# Minibinder replacements against a bacterial thioesterase superfamily protein

Target, a bacterial thioesterase superfamily protein: MTTPPPLDAAGDKPQGDRSADLTAGQTGHLPDVLGLEWLEAVPGLVRGRMTVAKHHMAPNGFLHAASVIALADSASGYGCVVSLPTGASGFTTIELKSNFLGTARQGDGVACEARLAHGGRNTQVWDAVVTAEATGKTMALFRCTQMVLYPKA

Starting binder: NDEIDRLDDELFDAREDLDEAAEKLARKVRRNGGRARFRWRLSNGHVSIRLEGASPELRRRVRSEVREVKRRARVASRAIRRLLRAIRRLPQ

Co-folded model of the target and the binder:
């Protein structure tokens, strides 16, 4: 991936926000295919969203649980990337859990906020809340544990 | 978070010990014309060791180093299980 374009000079995002860079870097990959949009990505916090389309839906008419997981997992993964300790080269996900408390329909906006719950040298834990944009109601609670990777000396 | 921080540090140390054991084996195999390949799987703690180009004599000669890598992998695997149990109890 070549260097992404700089943020707009008049942008309302904080300095150091990686959301535009991450959005550019996902072209052609699963989060792009699913239309995941990143609004903020700073150490300890990622916010993103999606607009529910037919390809997010299960055939039975409910929002597919995997679509919700993809949003929360991507938020947590990007959170881990922007929150890596000095010397780390990346991460791998070792477990996740999601509790589904609500759903959405085609055309609905769905938001996700992921926050760092534990940031160690060796692991990170991210908590994400998925929310229906129209009502503010919680659709899912998600937790992800990642192993931090270091290059060999 | 003191427990999780302590367990995270223990896991970090266990991973370093595993890396050191694996490098020691790799150097000894290389000096004798072979190549060692390692894979440690986080999900089950299994470590896979392949010695390429190693004579039966070299394989016997490095047996203790192979055992040490496996031992360190088991220690690291126990450390990750302890950490994951503690993380699962962390309030959300």
């Amino acid at each position: 991936m070549t260097t992404p374009p700089p943020l707009d000079a008049a942008g309302d995002k904080p300095q150091g926000d990686r959301s535009a860079d991450l959005t550019a870097g996902q072209t052609g990959h699963l989060p792009d295919v699913l239309g995941l949009e990143w609004l903020e990505a700073v150490p300890g916090l990622v916010r993103g969203r999606m607009t529910v389309a037919k390809h997010h839906m299960a055939p039975n008419g409910f929002l597919h649980a995997a679509s919700v997981i993809a949003l929360a997992d991507s938020a947590s993964g990007y959170g881990c990337v922007v929150s890596l300790p000095t010397g780390a080269s990346g991460f791998t996900t070792i477990e996740l859990k999601s509790n589904f408390l609500g759903t959405a329909r085609q055309g609905d906006g769905v938001a996700c906020e992921a926050r760092l719950a534990h940031g160690g040298r060796n692991t990170q834990v991210w908590d994400a809340v998925v929310t229906a944009e129209a009502t503010g109601k919680t659709m899912a609670l998600f937790r992800c544990t990642q192993m931090v990777l270091y290059p060999k000396a | 978070n003191d427990e999780i921080d302590r367990l995270d540090d223990e896991l970090f140390d266990a991973r370093e010990d595993l890396d050191e054991a694996a490098e020691k084996l790799a150097r000894k195999v290389r000096r004798n014309g072979g190549r060692a390949r390692f894979r440690w799987r986080l999900s089950n703690g299994h470590v896979s060791i392949r010695l390429e180009g190693a004579s039966p004599e070299l394989r016997r000669r490095v047996r203790s180093e192979v055992r040490e890598v496996k031992r360190r992998a088991r220690v690291a695997s126990r450390a990750i299980r302890r950490l994951l149990r503690a993380i699962r109890r962390l309030p959300q």

All structures and effects on binding described here were computed, and none was measured in an experiment.

## D8N and R15I

Both replacements were in the binder's first helix. D8 hydrogen-bonded to target H118 and T123 and to the backbone of R121, N122 and T123, while R15 touched M147 and bonded to N122 and the V148 backbone. Predicted affinity fell far below that of the starting design, which remained the incumbent. The mutant could not be placed reliably on the target. Losing the carboxylate, the guanidinium or both may have unmoored the helix.

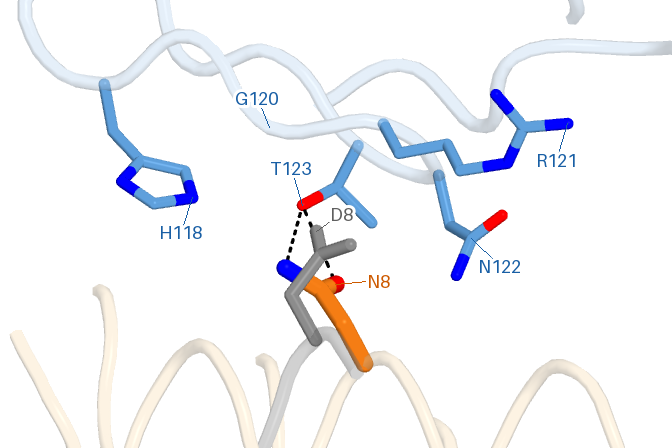
D8N beside target H118 and G120 to T123, with the old side chain gray, the new one orange and target residues blue. The close-ups each come from a single predicted structure, whose polar contacts are dashed; a bond that most other predictions lack is treated as absent in the text.

## R15W and R88N

R15 reached target N122, M147 and V148, and R88, in the second helix, formed a salt bridge with target E95. The mutant scored below the incumbent. W15 found no lasting partner, and the short, neutral N88 only grazed E95. A new salt bridge from binder D19 to target K152 apparently did not compensate for losing the arginines' contacts.

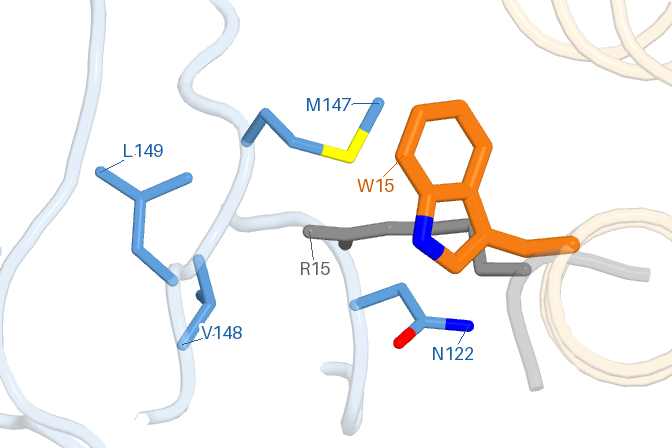
R15W with target N122, M147, V148 and L149.

## L84N

L84, in the second helix, rested against I94 on a target strand. With asparagine there, the modelled interaction got much weaker. N84 only brushed target I94, E95 and T145. This position probably needs a nonpolar side chain, since an amide covers isoleucine poorly and is costly to shield from water.

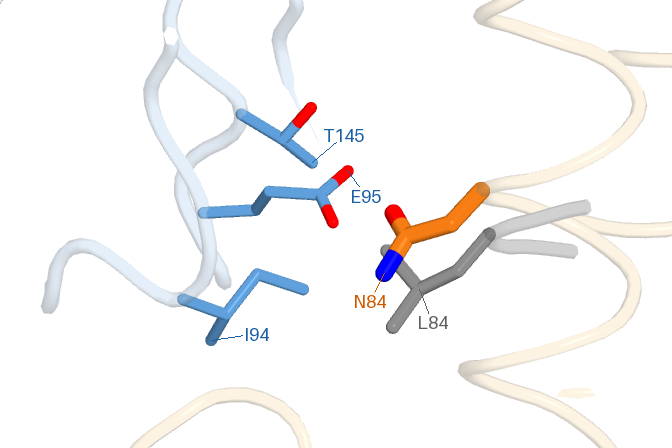
L84N with target I94, E95 and T145.

## I4V and L90K

I4, early in the first helix, lay against target H118. L90, in the binder's tail, touched target R143 and hydrogen-bonded to it through its own backbone. Predicted affinity was essentially unchanged, and neither replacement was kept. V4 still met H118, which gained a bond from binder D5. K90 leaned on target A117 and retained the backbone bond, an interaction that requires no particular side chain.

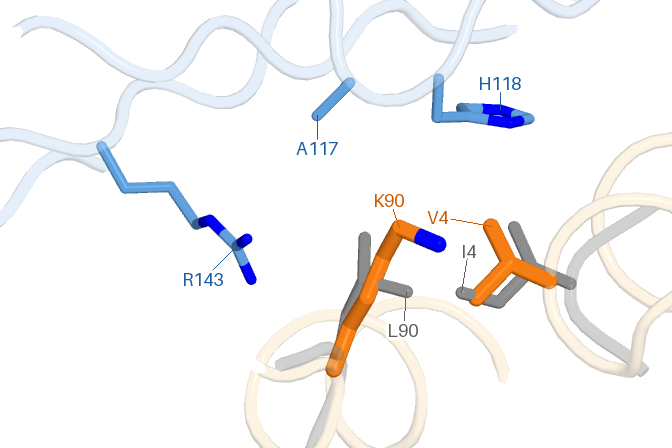
L90K and I4V with target A117, H118 and R143.

## R15L and L83S

R15 bonded to target N122 and V148 and lay along M147, while L83 in the second helix covered target T123. The pair was computed to be unfavorable. L15 skimmed N122 and M147, S83 made no persistent contact, and binder D8 lost its bond to target H118. Leucine's side chain cannot hydrogen-bond and serine offers little nonpolar surface, so either could have contributed.

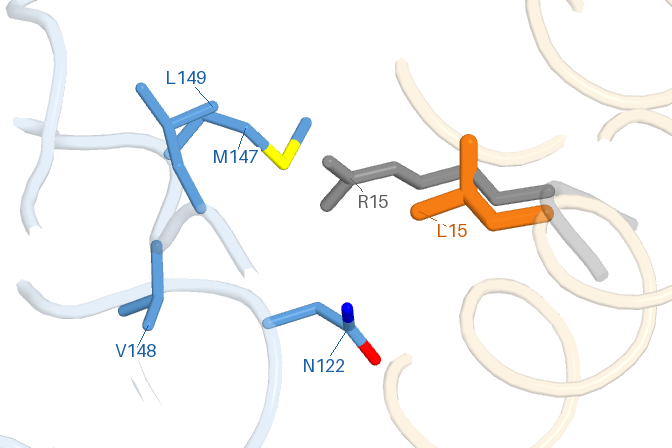
R15L with target N122, M147, V148 and L149.

## L90M

In the tail, L90 met target R143 through packing and a backbone hydrogen bond. Predicted affinity rose with methionine, and this mutant became the incumbent. M90 kept both interactions and also reached target A117. Its flexible, unbranched chain may have fitted between the two residues, whereas the earlier lysine had reached A117 without lying against R143.

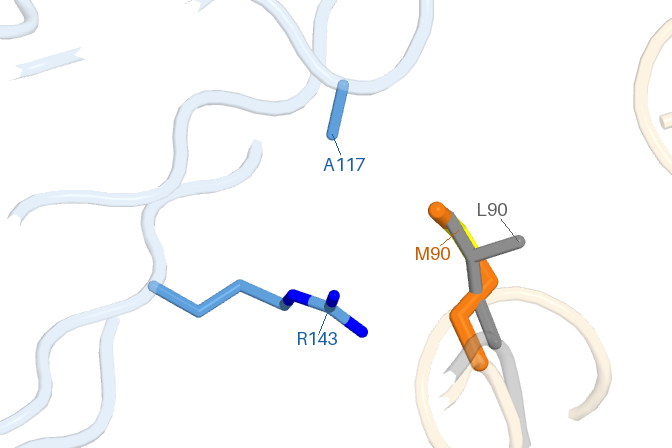
L90M with target A117 and R143.

## L42F and L83P

Binder loop residue L42 touched target M147, and L83 touched target T123. These replacements were expected to hurt binding and were dropped. F42 made only a glancing contact with target L149, P83 had no stable partner, and binder D8 and Q92 let go of target H118 and D127, respectively. Proline may have distorted the second helix, though the bulkier ring at 42 could also have shifted the binder.

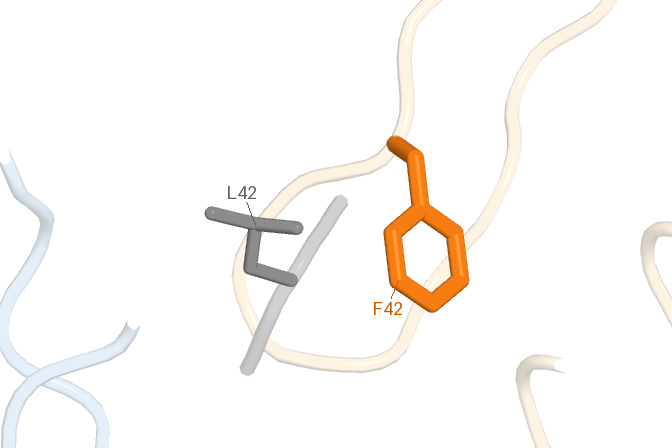
L42F with the old binder laid onto the new pose and no target residue near enough to draw.

## R15P and Q92Y

R15 contacted target N122, M147 and V148. The terminal Q92 lay against target D127 and R143 and bonded to the F142 backbone. The mutant scored far below the incumbent. P15 disengaged, Y92 kept only R143, and binder D9 and F12 lost contacts too. A proline within the first helix plausibly disturbed its neighbors, but the tyrosine's share could not be separated.

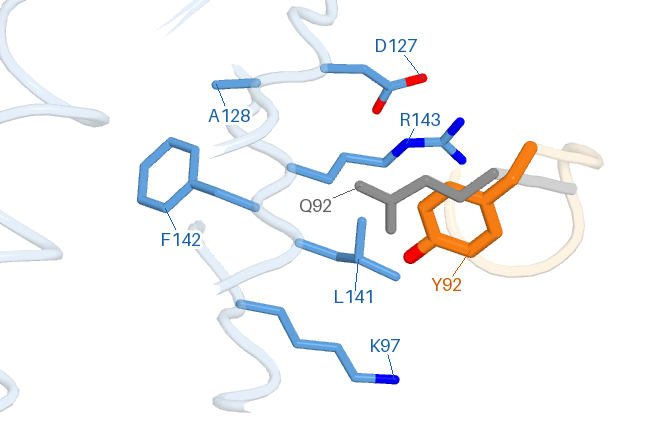
Q92Y with target K97, D127, A128, L141, F142 and R143.

## I4L

I4 sat against target H118. Exchanging it for its isomer left the modelled interaction about as strong as before, and the incumbent stood. L4 made the same contact, and binder M90 additionally touched target V125. The histidine seemed indifferent to the branching of its aliphatic neighbor.

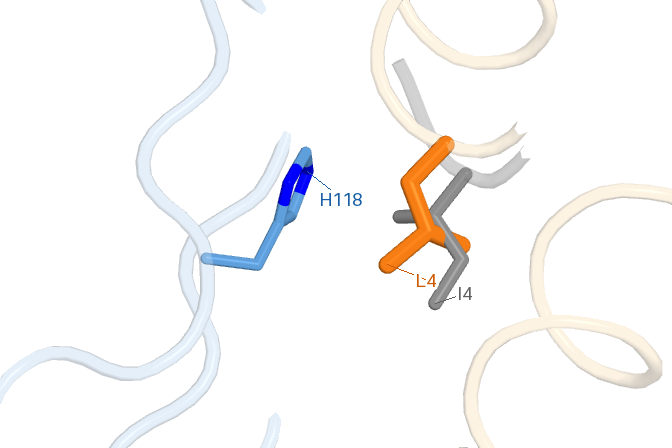
I4L with target H118.

## D13S and R15Q

In the first helix, D13 only just reached target R121, whereas R15 engaged N122, M147 and V148. Predicted affinity fell. S13 had no regular partner, and Q15 kept a hydrogen bond to N122 but lost M147 and the V148 backbone. Because D13 had done so little, the shorter side chain at 15 was the likelier cause.

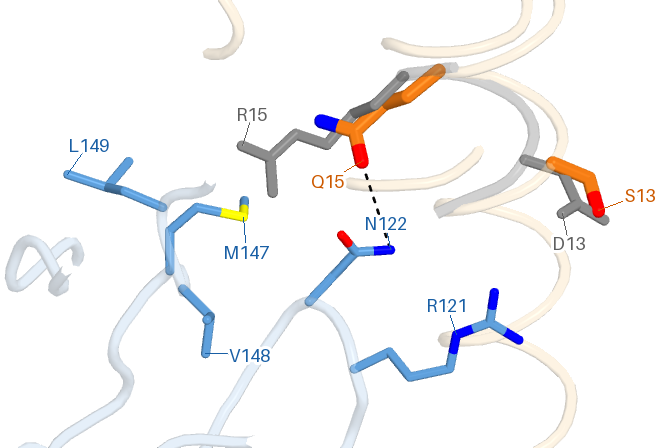
R15Q and D13S with target R121, N122, M147, V148 and L149.

## I87L and R88L

Near the end of the second helix, I87 touched target V125 and its backbone bonded to R143, while R88 paired with target E95. The combination was computed to be strongly unfavorable. L87 lay against H118 and V125 without the R143 bond, L88 hardly reached E95, and binder Q92 lost its bond to target F142. Removing the salt bridge was a plausible cause, as was altered packing at 87.

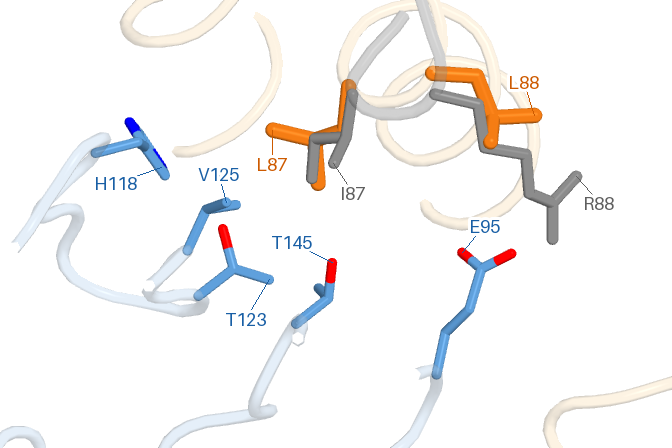
I87L and R88L with target E95, H118, T123, V125 and T145.

## F12H

F12, in the first helix, lay across target R121, N122 and Y150. The mutant scored level with the incumbent and was not adopted. H12 gave up Y150 but stayed against R121 and N122 and hydrogen-bonded to both. Polar contacts may have offset the lost packing, or the position may have contributed little.

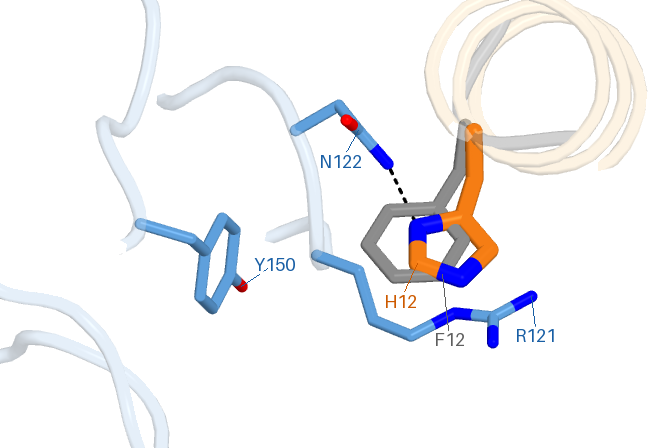
F12H with target R121, N122 and Y150.

## D8H

D8 nestled against the target's G120 to N122 loop, bonding to its backbone and to the flanking H118 and T123. Predicted affinity fell steeply with histidine, and no dependable bound arrangement emerged. This single replacement showed how much the modelled complex relied on position 8. A carboxylate can accept hydrogen bonds from several backbone NH groups at once, which a bulky, mostly neutral ring would struggle to imitate.

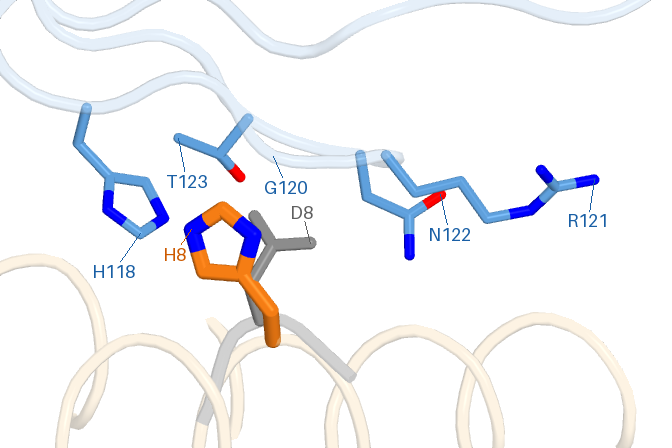
D8H with target H118, G120, R121, N122 and T123.

## D8E and F12G

D8 held the target segment from H118 to T123, and F12, a helical turn away, covered target R121, N122 and Y150. The modelled interaction got stronger, so both replacements entered the incumbent, joining M90. E8 preserved the hydrogen-bond network and added the N122 side chain, while G12 scarcely met N122. Binder L84 gained target E95 and T145, and binder D9 lost its salt bridge to R121. Removing the ring may have let the binder settle differently, but neither replacement was tested alone.

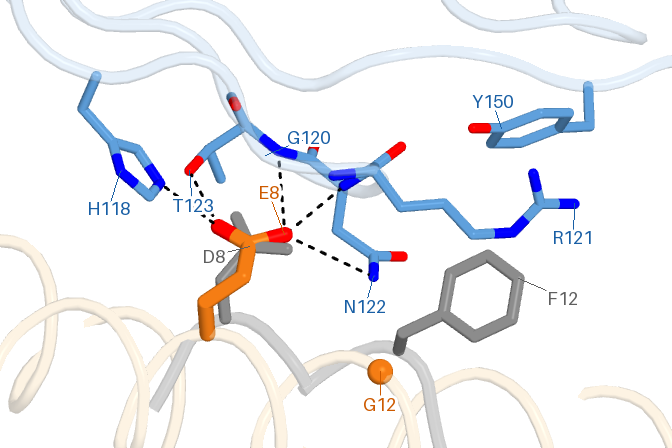
D8E and F12G with target H118, G120 to T123 and Y150.

## S43L

S43, in a binder loop, had no consistent contact with the target. Leucine there was computed to be neutral and was not carried forward. L43 did reach target I94, so an extra nonpolar contact was not enough for a gain, perhaps because binder L84 already covered that residue.

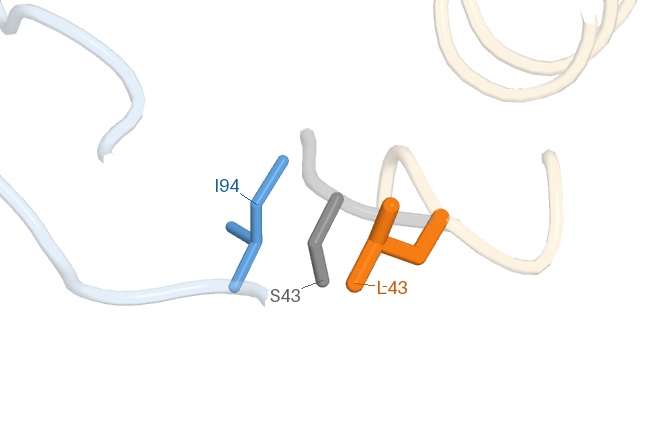
S43L with target I94.

## I4L alongside E8 and G12

I4 still rested on target H118 in the current incumbent. Leucine was again expected neither to help nor to hurt, and isoleucine stayed. L4 kept the H118 contact, consistent with a position that accepted several aliphatic shapes.

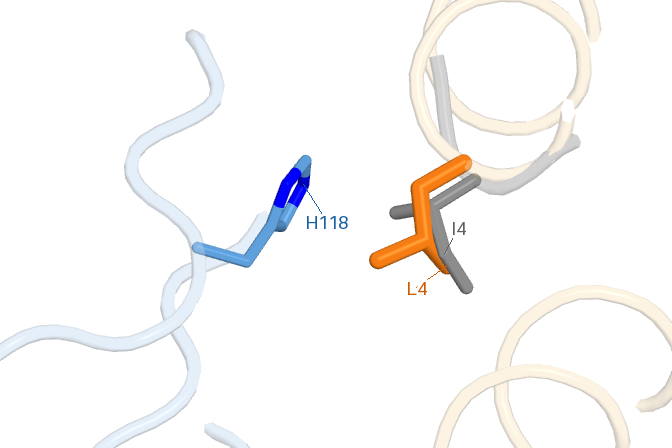
I4L beside target H118.

## R15Q

R15 bonded to target N122 and the V148 backbone and lay against M147. With glutamine as the only change, the mutant scored below the incumbent. Q15 made only faint contact with N122 and M147, and binder L11 slipped off N122. Arginine's combination of reach and hydrogen-bond donors was probably what mattered, since every substitute tried had lost the V148 bond or lacked a reliable pose.

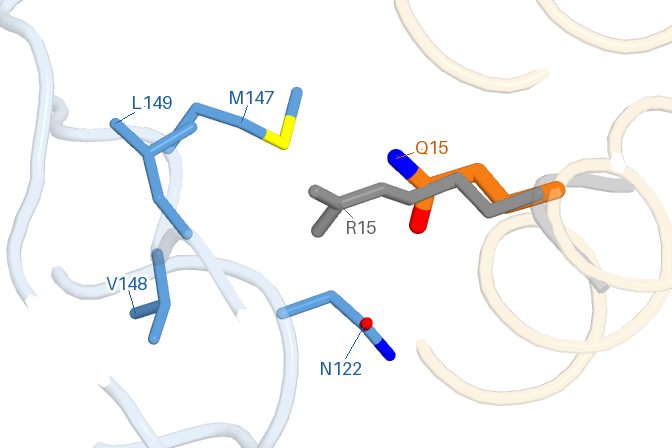
R15Q with target N122, M147, V148 and L149.

## E8D and I87V

E8 bonded to target H118, N122, T123 and the loop backbone, while I87 touched target V125 and its backbone bonded to R143. Predicted affinity rose, and the mutant became the incumbent. The restored D8 kept the network and added a bond from its own backbone to N122. V87 retained its predecessor's contacts and also lay against R143, although binder L11 lost its packing with target M147, and R15 with N122. The smaller valine may have let the helix sit closer, but the credit could not be divided. Glutamate was evidently not needed at 8.

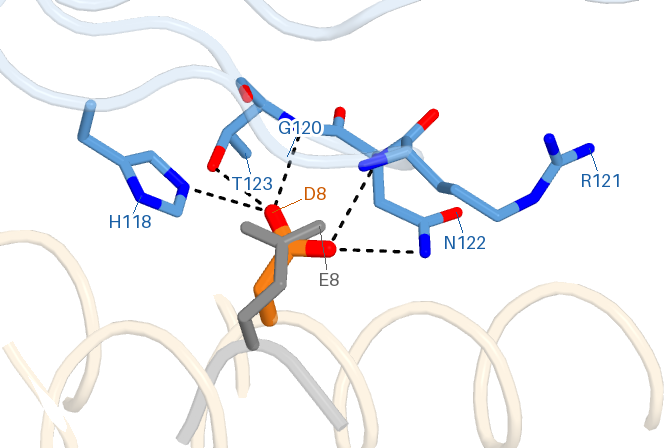
E8D with target H118, G120, R121, N122 and T123.

## Final design and the target's preferences

The last incumbent was the best design overall: NDEIDRLDDELGDAREDLDEAAEKLARKVRRNGGRARFRWRLSNGHVSIRLEGASPELRRRVRSEVREVKRRARVASRAIRRLLRAVRRMPQ

It differed from the start by F12G, I87V and L90M. Its interface was modelled with confidence, and it scored far above the starting design.

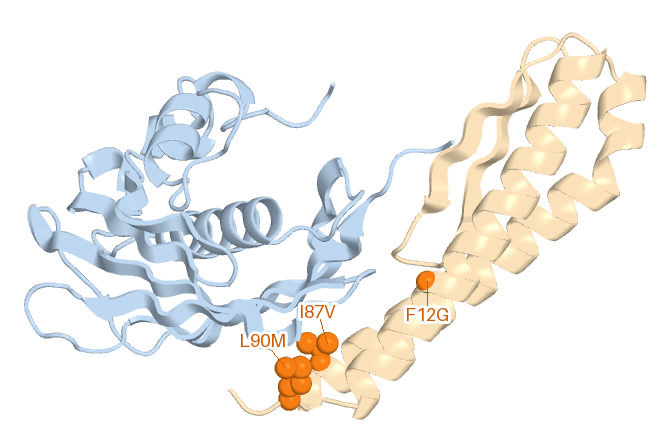
The final complex, with the target pale blue, the binder pale orange and side chains that differ from the start as orange spheres.

On the binder's first helix, the predictions favored a carboxylate at 8, aspartate or glutamate, to grip the target from H118 to T123. They also favored arginine at 15, lying along target M147 and bonding to the V148 backbone. Position 4 accepted isoleucine, leucine or valine against target H118, and position 12 needed no large side chain.

Across the target's strands, the predictions favored nonpolar residues, most clearly leucine at 84 against I94 and methionine at 90 beside R143. Valine at 87 against target V125, L83 on T123, L42 on M147, the R88 salt bridge to E95 and the Q92 bond to F142 were also part of the best design, though these positions were only changed in pairs. Backbone bonds from binder residues 87, 90 and 91 held target R143.

The clearest things to avoid, by these predictions, were histidine at 8, asparagine at 84 and giving up arginine at 15. Mutants that put proline in a helix or removed R88 also scored lower, always with a second replacement present.